# An antibody Fv at the surface of a FeoA domain

The starting design was an antibody Fv that cradled a loop of its target, a FeoA domain protein from Actinomycetes, between VH and VL. Nothing here was measured in a lab: every structure and outcome was a computational prediction.

Target: MSTTTTEPTPLSLLRRGQRGRVTAVTEERGSQLARRLVDLGLEPGREVLVGRRAPLGDPTTYTVADYCLSLRRREAALVMVEVLA

Starting design: VH: EVQLVESGGGLVQPGGSLRLSCAASGFTFSDYNMNWVRQAPGKGLEWVGEIEDKLDGYTTHYAESVKGRFTISRDDSKNSLYLQMNSLKTEDTAVYYCARNYEYDDDDDDDDTNENPWGQGTTVTVSS VL: DIVMTQTPLSLSVTPGQPASISCKSSQSFADPHEENLFNWVLQKPGQSPQRLIYEVSKRFSGVPDRFSGSGSGTDFTLKISRVEAEDVGVYYCMQMREKATFGQGTKLEIK

The predicted pose of the binder on its target:
């Protein structure tokens, strides 16, 4: 029997290959950063597939709709998701 | 303080093998992807490959120039990164650096540290 | 693989004068937020590489404000507004999309 969590989880905690649906972008690090992340397409209801971390770098690649988006760990931590599988 | 110390370099003949080590301290080693970067004498930097952390299954990726000949591994219990180099060629002559993935610093901490995520390098010479 | 091409490969500058280094990539970084994948690295004489600029234009902690980065798409620039003796070394641009690749390096010397 598997258990599926519906509790909001920071996107930064999902592993490569996992999927999440955005529930919110938090403003804990400022409303301007949160707005920028939403403008990049990270709005409630959007599905995100976790990709690979960049070599030598901070960012992880995420597939959002039909494009890829590279987010730093701190940025991804502001994106709350419902884990889909 | 982040500290990476490479060792194991030396002189080896073409076709030979050599194993490099990198000892890490000052950070939670198991949380980071790790890299090898090399620099041939008088030349620029070349990324050799990476190994991902435990959560991503320790997956490795390599530059095309070394794929099939070099193997990256890690031992999180020893805070150590390794590079096994086989079928060495003269063009593999270089200083080899161990490097942790960068963490972009947004200054939430009081600590204004100049942590450099690169080691000092170890020299490999492939020559007959 | 993405090729990063730096110009010039060597630069000799009188102290106090500006310096400018160009880096061109063989593929565009024009999608939103792809600036996360572009960095500058400095290697001073006899030292290992050190971080300099991330996200095209942001300085790592401890980097003097005379260093500035700019650019987008395929064209990126590092500028030093007033070169000092401690700035001597080799400057590399670096991209991190899937594989890391470096420019050839630009050696900065003092006249």
């Amino acid at each position: 029997m598997s258990t599926t969590t519906t509790e909001p989880t920071p996107l930064s905690l999902l592993r490569r290959g996992q999927r999440g649906r955005v529930t919110a972008v938090t403003e804990e690090r400022g409303s301007q950063l949160a707005r920028r992340l939403v403008d990049l397409g990270l709005e409630p209801g959007r599905e995100v597939l976790v990709g690979r971390r960049a070599p030598l770098g901070d960012p992880t690649t995420y597939t959002v709709a039909d494009y890829c988006l590279s987010l730093r760990r701190r940025e991804a931590a502001l994106v709350m998701v419902e884990v889909l599988a | 303080e982040v500290q990476l110390v490479e060792s194991g370099g030396g002189l080896v003949q073409p076709g030979g093998s050599l194993r490099l080590s990198c000892a890490a301290s000052g950070f939670t080693f198991s949380d980071y992807n790790m890299n090898w970067v090399r620099q041939a004498p008088g030349k620029g930097l070349e990324w050799v490959g990476e190994i991902e952390d435990k959560l991503d299954g320790y997956t490795t990726h390599y530059a095309e120039s070394v794929k099939g000949r070099f193997t990256i591994s890690r031992d999180d219990s020893k805070n150590s990164l390794y590079l096994q180099m086989n079928s060495l060629k003269t063009e593999d002559t270089a200083v080899y650096y161990c490097a942790r993935n960068y963490e972009y610093d947004d200054d939430d901490d009081d600590d204004d540290t100049n942590e450099n995520p690169w080691g000092q390098g170890t020299t490999v010479t492939v020559s007959s | 693989d993405i090729v990063m091409t730096q110009t010039p490969l060597s630069l000799s500058v009188t102290p106090g004068q500006p310096a400018s280094i160009s880096c061109k990539s063989s593929q565009s970084f024009a999608d939103p937020h792809e600036e996360n994948l572009f960095n500058w690295v400095l290697q001073k004489p006899g030292q290992s590489p050190q971080r300099l600029i991330y996200e095209v234009s942001k300085r790592f902690s401890g980097v003097p404000d005379r260093f500035s980065g700019s650019g987008s798409g395929t064209d990126f620039t590092l500028k030093i507004s007033r070169v000092e003796a401690e700035d001597v070394g080799v400057y590399y641009c670096m991209q991190m999309r899937e594989k890391a690749t470096f420019g050839q390096g630009t050696k900065l010397e003092i006249k």

Numbering runs sequentially along each chain. Binder residues carry a VH or VL label, and unlabelled residues belong to the target.

At the centre lay the target loop from Ala54 to Pro59. Its Leu56 nestled among VH Asn35, VH Val37, VH Trp47, VL Met94 and VL Phe102, while VH Asn101 hydrogen-bonded to the loop's backbone. Around this pocket, acidic side chains met target arginines: VH Glu50 paired with Arg52, VH Glu52 with Arg16, and both VH Asp106 and VL Glu55 with Arg72.

Each mutant was built on, and compared with, the best design so far, called the template.

## The heavy-chain loops and their light-chain neighbours

The VH N33F and VH Y104R mutant showed sharply reduced predicted binding. In CDR-H3, VH Tyr104 had rested against Asp58, Pro59 and Arg72. Arginine formed a salt bridge with Asp58 but gave up the rest of that surface, and VH Asp106 lost its bridge to Arg72. VH Phe33 settled against Arg53, which the asparagine had only grazed. Losing the tyrosine's broad face may have outweighed these gains, though neither substitution was tested alone.

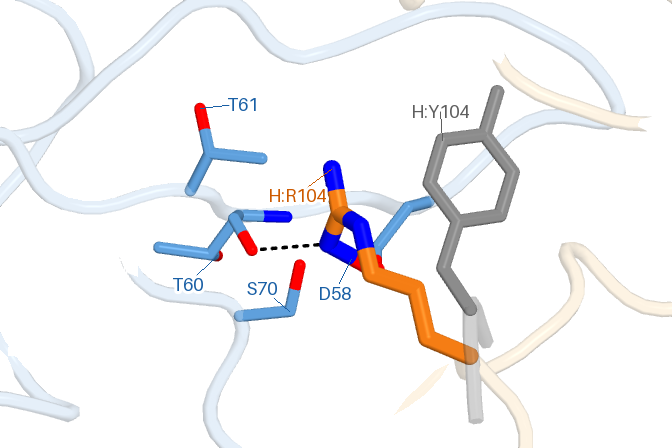
VH Y104R near target Asp58 and Ser70, with the old binder laid onto the new pose, the old side chain in gray, the new in orange and target residues in blue. Here and below, any dashes link polar atoms that lie close in one sampled model; the description keeps to bonds found in a majority of the models.

For VH G57D, the computed verdict was roughly neutral for binding. Neither glycine nor aspartate at this CDR-H2 position kept a contact with the target, and the starting design remained the template.

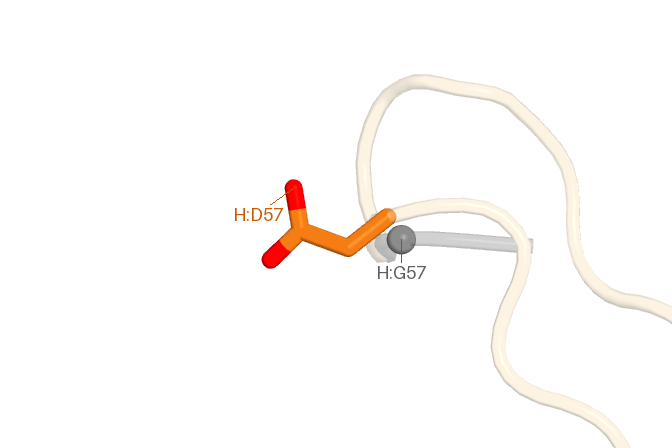
VH G57D, with no target residue near enough to be drawn.

Introducing VH D56N with VL D31N was predicted to raise binding, and this mutant became the template. VH Asp56 had hydrogen-bonded to Arg16 through its own backbone, whereas the asparagine bonded to the backbone of Arg16. An amide can donate a hydrogen bond as well as accept one, which may suit this spot. VL residue 31 had no lasting contact in either form, although removing its charge could have mattered. Elsewhere, VH Asp31 gained a backbone hydrogen bond to Arg73, and VH Asp105 met Arg74.

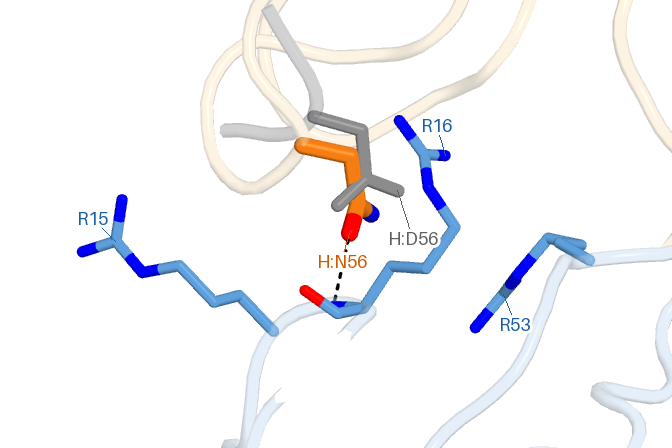
VH D56N beside target Arg15, Arg16 and Arg53.

The VH Y104K and VL A100Y mutant showed much weaker predicted binding and was set aside. In the template, VH Tyr104 covered Asp58, Pro59 and Arg72, while VL Ala100 in CDR-L3 touched Pro55 and Leu56. The mutant could not be placed reliably on the target, so lost aromatic packing and crowding of the central loop are only possible explanations.

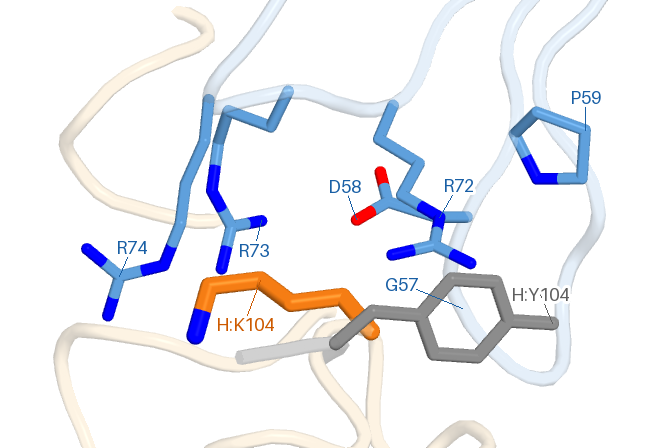
VH Y104K with target Gly57 to Pro59 and Arg72 to Arg74.

The modelled verdict on VH N56G with VL L37I was destabilizing, so the template stayed. Glycine lost the asparagine's hydrogen bond to the Arg16 backbone, although VH Leu55 picked up a backbone bond there. VL residue 37 only skimmed the target as either leucine or isoleucine, and neighbouring VL Asn36 came away from Pro59. Either substitution could have contributed.

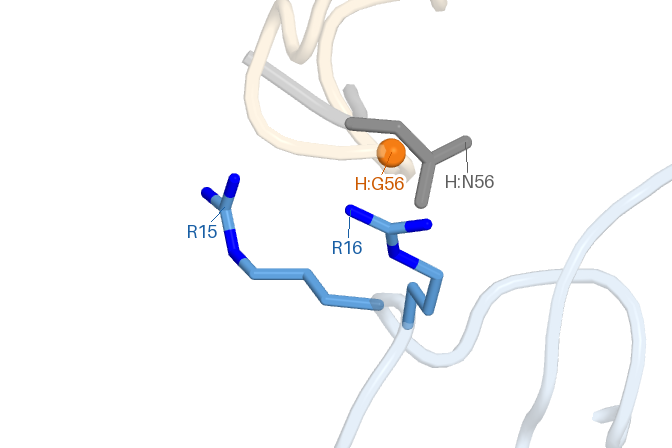
VH N56G beside target Arg15 and Arg16.

## CDR-H2 and the charged rim

Introducing VH L55D was predicted to leave binding about intact, and it was not kept. Leucine had leaned on Arg15, while aspartate hardly reached it and formed no salt bridge. Placing an acid near an arginine evidently did not guarantee a pairing.

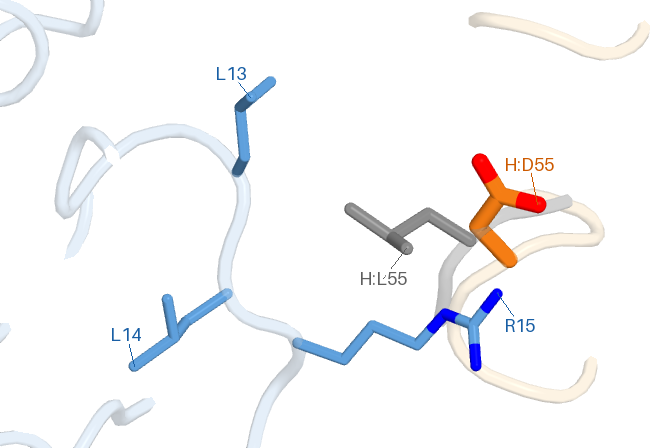
VH L55D beside target Leu13, Leu14 and Arg15.

The VH E50M and VH L55I mutant showed greatly reduced predicted binding and was dropped. Methionine preserved the contact of VH Glu50 with Pro55 but could not replace its salt bridge to Arg52. Isoleucine lay against Arg15 as leucine had. The missing charge pair is therefore the likelier cause, though CDR-H3 also lost contacts with Arg29 and Arg74.

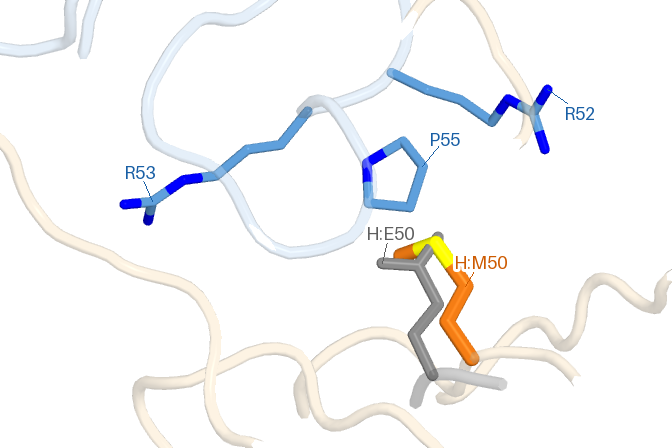
VH E50M beside target Arg52, Arg53 and Pro55.

VH L55D combined with VH Y102N came out about neutral for computed binding, leaving the template unchanged. This time VH Asp55 did rest on Arg15. In CDR-H3, VH Asn102 kept the tyrosine's backbone-to-backbone hydrogen bond with Leu56, bonded further to that backbone and touched Gly57. The aromatic ring at this position appeared dispensable.

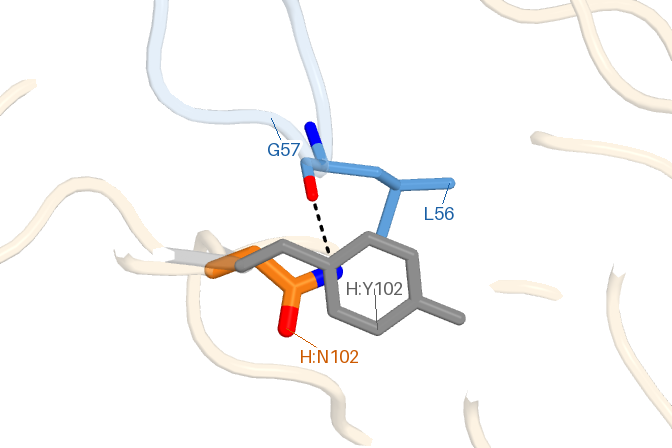
VH Y102N beside target Leu56 and Gly57.

Introducing VH G57D with VL N36K was predicted to strengthen binding, and both were carried forward. Where glycine had held no contact, VH Asp57 now formed a salt bridge with Arg15. In CDR-L1, VL Lys36 retained the asparagine's hydrogen bond to the Ser70 backbone and added a bridge to Glu75. VH Leu55 also reached Leu13, and VH Glu103 paired with Arg74. Since VH G57D alone had been neutral on the earlier template, the gain may have come from the lysine or from the aspartate's new surroundings.

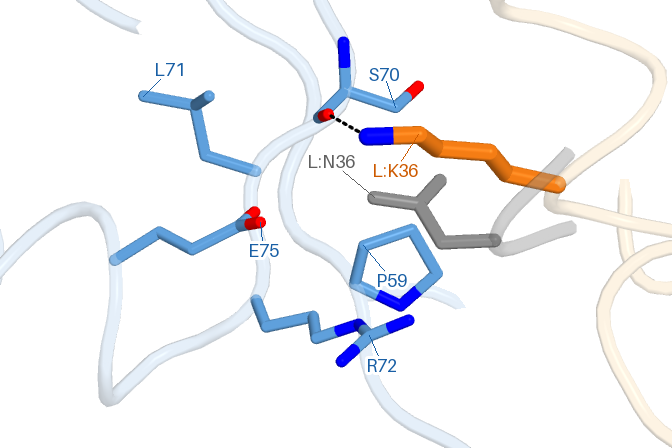
VL N36K among target Pro59, Ser70, Leu71, Arg72 and Glu75.

## The pocket around Leu56

The VH N35M mutant showed far poorer predicted binding and was discarded. VH Asn35, in CDR-H1, had both touched Leu56 and hydrogen-bonded to its backbone. Methionine is longer and lacks the amide, so it may have fitted the pocket badly, but the modelled complex was too uncertain to show how.

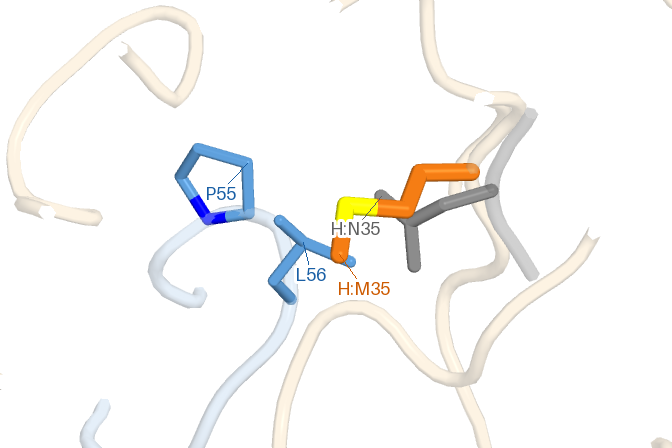
VH N35M near target Pro55 and Leu56, with the mutant laid onto the earlier design's pose.

For VH N101Y with VL M94Y, the predicted verdict was strongly destabilizing, and neither was retained. VH Asn101 had hydrogen-bonded to the backbone of Ala54, Leu56 and Gly57. Tyrosine still touched the loop but traded those bonds for one to Arg53, and VH Asn35 lost its bond to Leu56. VL Tyr94 contacted Leu56 as methionine had. Together, the bulky rings seem to have spoiled the polar fit around the loop.

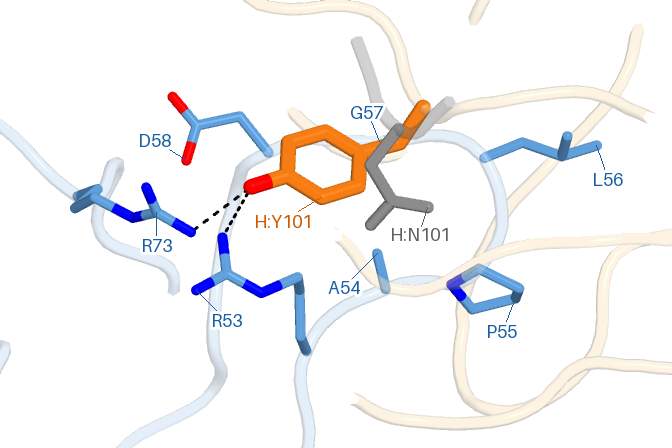
VH N101Y with target Arg53 to Asp58 and Arg73.

Introducing VH A99D was predicted to lower binding, so alanine stayed. At the base of CDR-H3, it had only brushed Leu56. Aspartate pressed closer, while VH Val37 lost touch with that leucine. Setting a charge against a hydrophobic side chain probably cost more than the added contact returned.

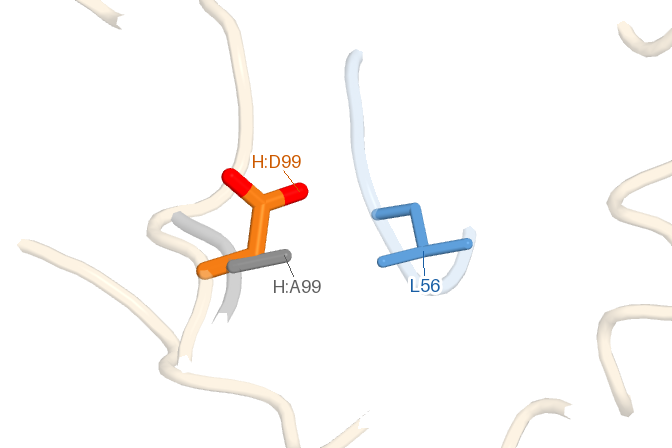
VH A99D beside target Leu56.

## Charge pairs on either flank

The VH D57E and VL E55T mutant showed reduced predicted binding and was not adopted. Despite having the same charge, the longer VH Glu57 failed to keep the salt bridge with Arg15. In CDR-L2, threonine gave up the bridge from VL Glu55 to Arg72. With both flanks affected, and some pocket contacts with Leu56 also gone, the blame could not be divided.

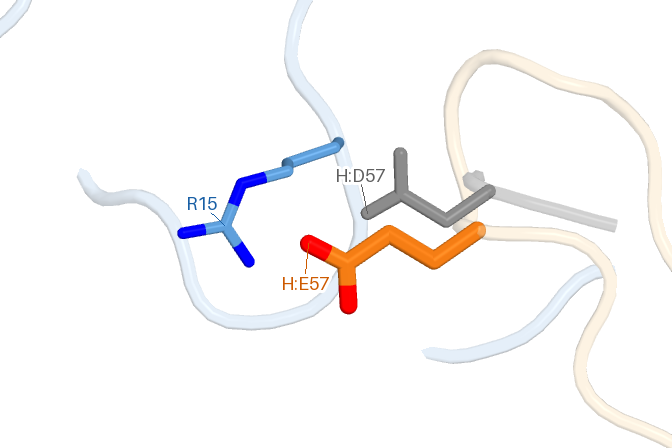
VH D57E beside target Arg15.

VH Y32R with VL K36E was computed to be strongly destabilizing, and the template held. VH Tyr32 had grazed Arg73, whereas arginine found no steady partner. VL Glu36 made new contacts with Pro59, Leu71 and Arg72, but put a negative charge near Glu75, the lysine's former partner. Repulsion there is a plausible contributor, as is the added positive charge facing an arginine-rich surface.

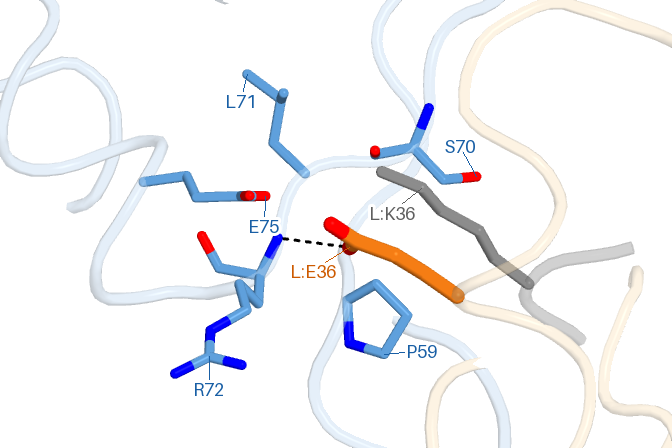
VL K36E among target Pro59, Ser70, Leu71, Arg72 and Glu75.

Introducing VH E52D with VH N56R was predicted to cut binding severely, and the pair was dropped. The shorter VH Asp52 still bridged to Arg16. VH Arg56, however, lost the asparagine's hydrogen bond to the Arg16 backbone and brought its positive charge close to Arg53, making it the stronger suspect.

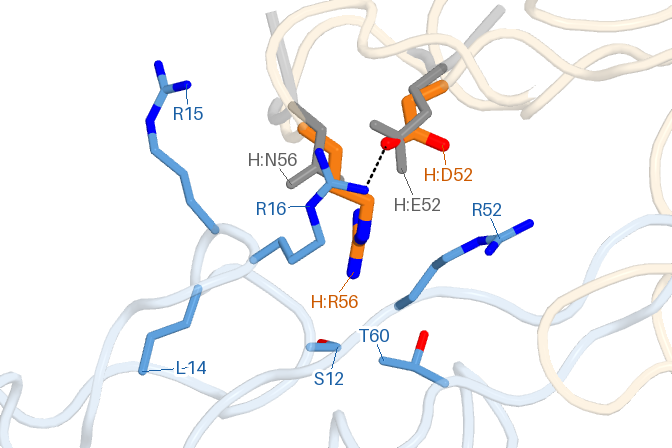
VH N56R and VH E52D with target residues including Arg15, Arg16 and Arg52.

## The CDR3 loops along Pro55 to Asp58

The VH Y102N and VL A100L mutant showed a large fall in predicted binding and was left behind. VH Asn102 preserved the backbone bonds with Leu56 and Asp58. VL Leu100 touched Leu56 as well as the alanine's partner Pro55, while VH Val37 lost contact with Leu56 and VH Asn35 lost its hydrogen bond. Because VH Y102N had been tolerated in an earlier pairing, crowding by the new leucine is the more likely explanation.

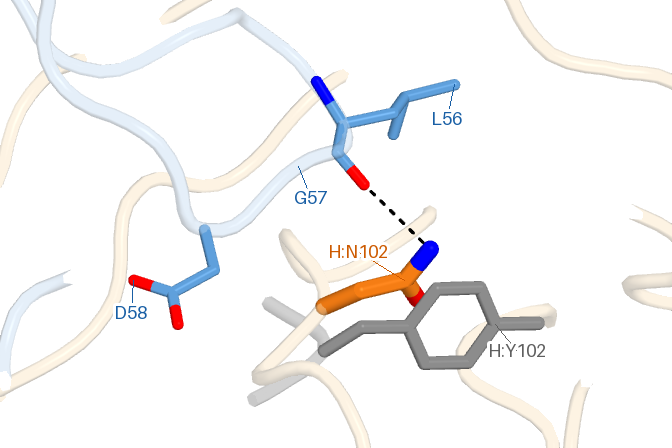
VH Y102N beside target Leu56, Gly57 and Asp58.

For VH Y102D, the predicted verdict was stabilizing, and the substitution was kept. The tyrosine's backbone had bonded to those of Leu56 and Asp58. Aspartate's bonded to Leu56 and Gly57, and both it and VH Tyr104 now lay against Gly57. A small acidic residue may suit this loop and its basic surroundings, since smaller size alone had brought no evident gain with asparagine. The contacts explain this only partly: VH Asn35 lost its hydrogen bond, and VH Glu103 lost its bridges to Arg73 and Arg74.

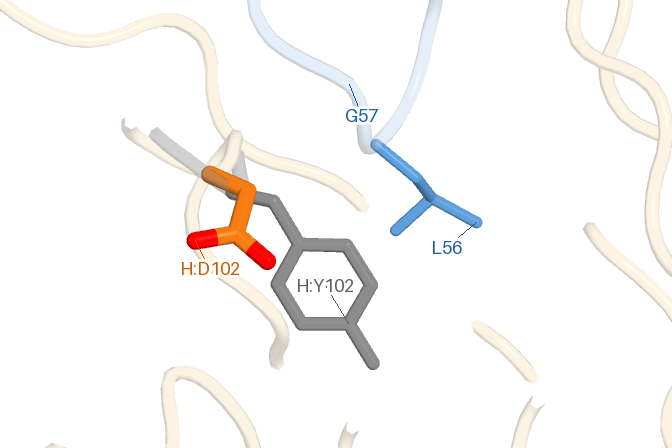
VH Y102D beside target Leu56 and Gly57.

## The whole interface

That mutant was the best overall, with predicted binding far above that of the starting design. It carried VH D56N, VH G57D, VH Y102D, VL D31N and VL N36K.

Final design: VH: EVQLVESGGGLVQPGGSLRLSCAASGFTFSDYNMNWVRQAPGKGLEWVGEIEDKLNDYTTHYAESVKGRFTISRDDSKNSLYLQMNSLKTEDTAVYYCARNDEYDDDDDDDDTNENPWGQGTTVTVSS VL: DIVMTQTPLSLSVTPGQPASISCKSSQSFANPHEEKLFNWVLQKPGQSPQRLIYEVSKRFSGVPDRFSGSGSGTDFTLKISRVEAEDVGVYYCMQMREKATFGQGTKLEIK

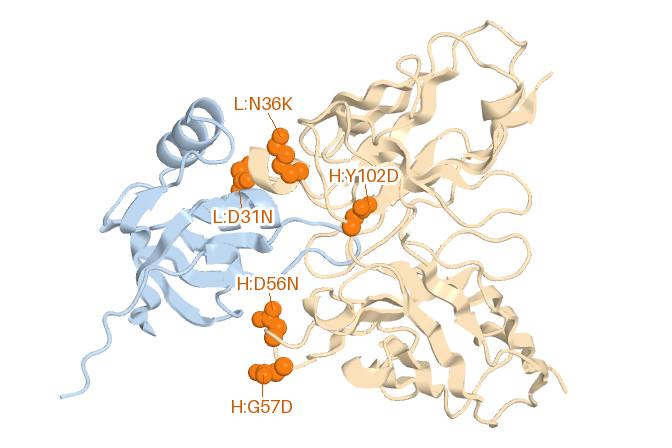
The whole final complex, with the target in pale blue, the binder in pale orange and side chains that differ from the start as orange spheres.

The predictions favored a snug, largely hydrophobic pocket for Pro55 and Leu56, lined by VH Val37, VH Trp47, VL Met94 and VL Phe102. They preferred alanine at VH 99 and VL 100, and asparagine at VH 35 and VH 101, the latter holding the target loop's backbone. Along that loop, they favored aspartate at VH 102 and tyrosine at VH 104.

At the rim, they favored acids placed to meet particular arginines: VH Glu50 for Arg52, VH Glu52 for Arg16, VH Asp57 for Arg15, and VH Asp106 and VL Glu55 for Arg72. Neutral asparagine was preferred at VH 56, as was lysine at VL 36 near Glu75, although that salt bridge was not among the final model's steady contacts. Many of these preferences rest on paired substitutions and remain inferences.

The predictions argued against adding bulk or charge inside the Leu56 pocket, replacing VH Tyr104 with a basic residue, removing the acids that held Arg52 and Arg72, and placing like charges beside Arg53 or Glu75.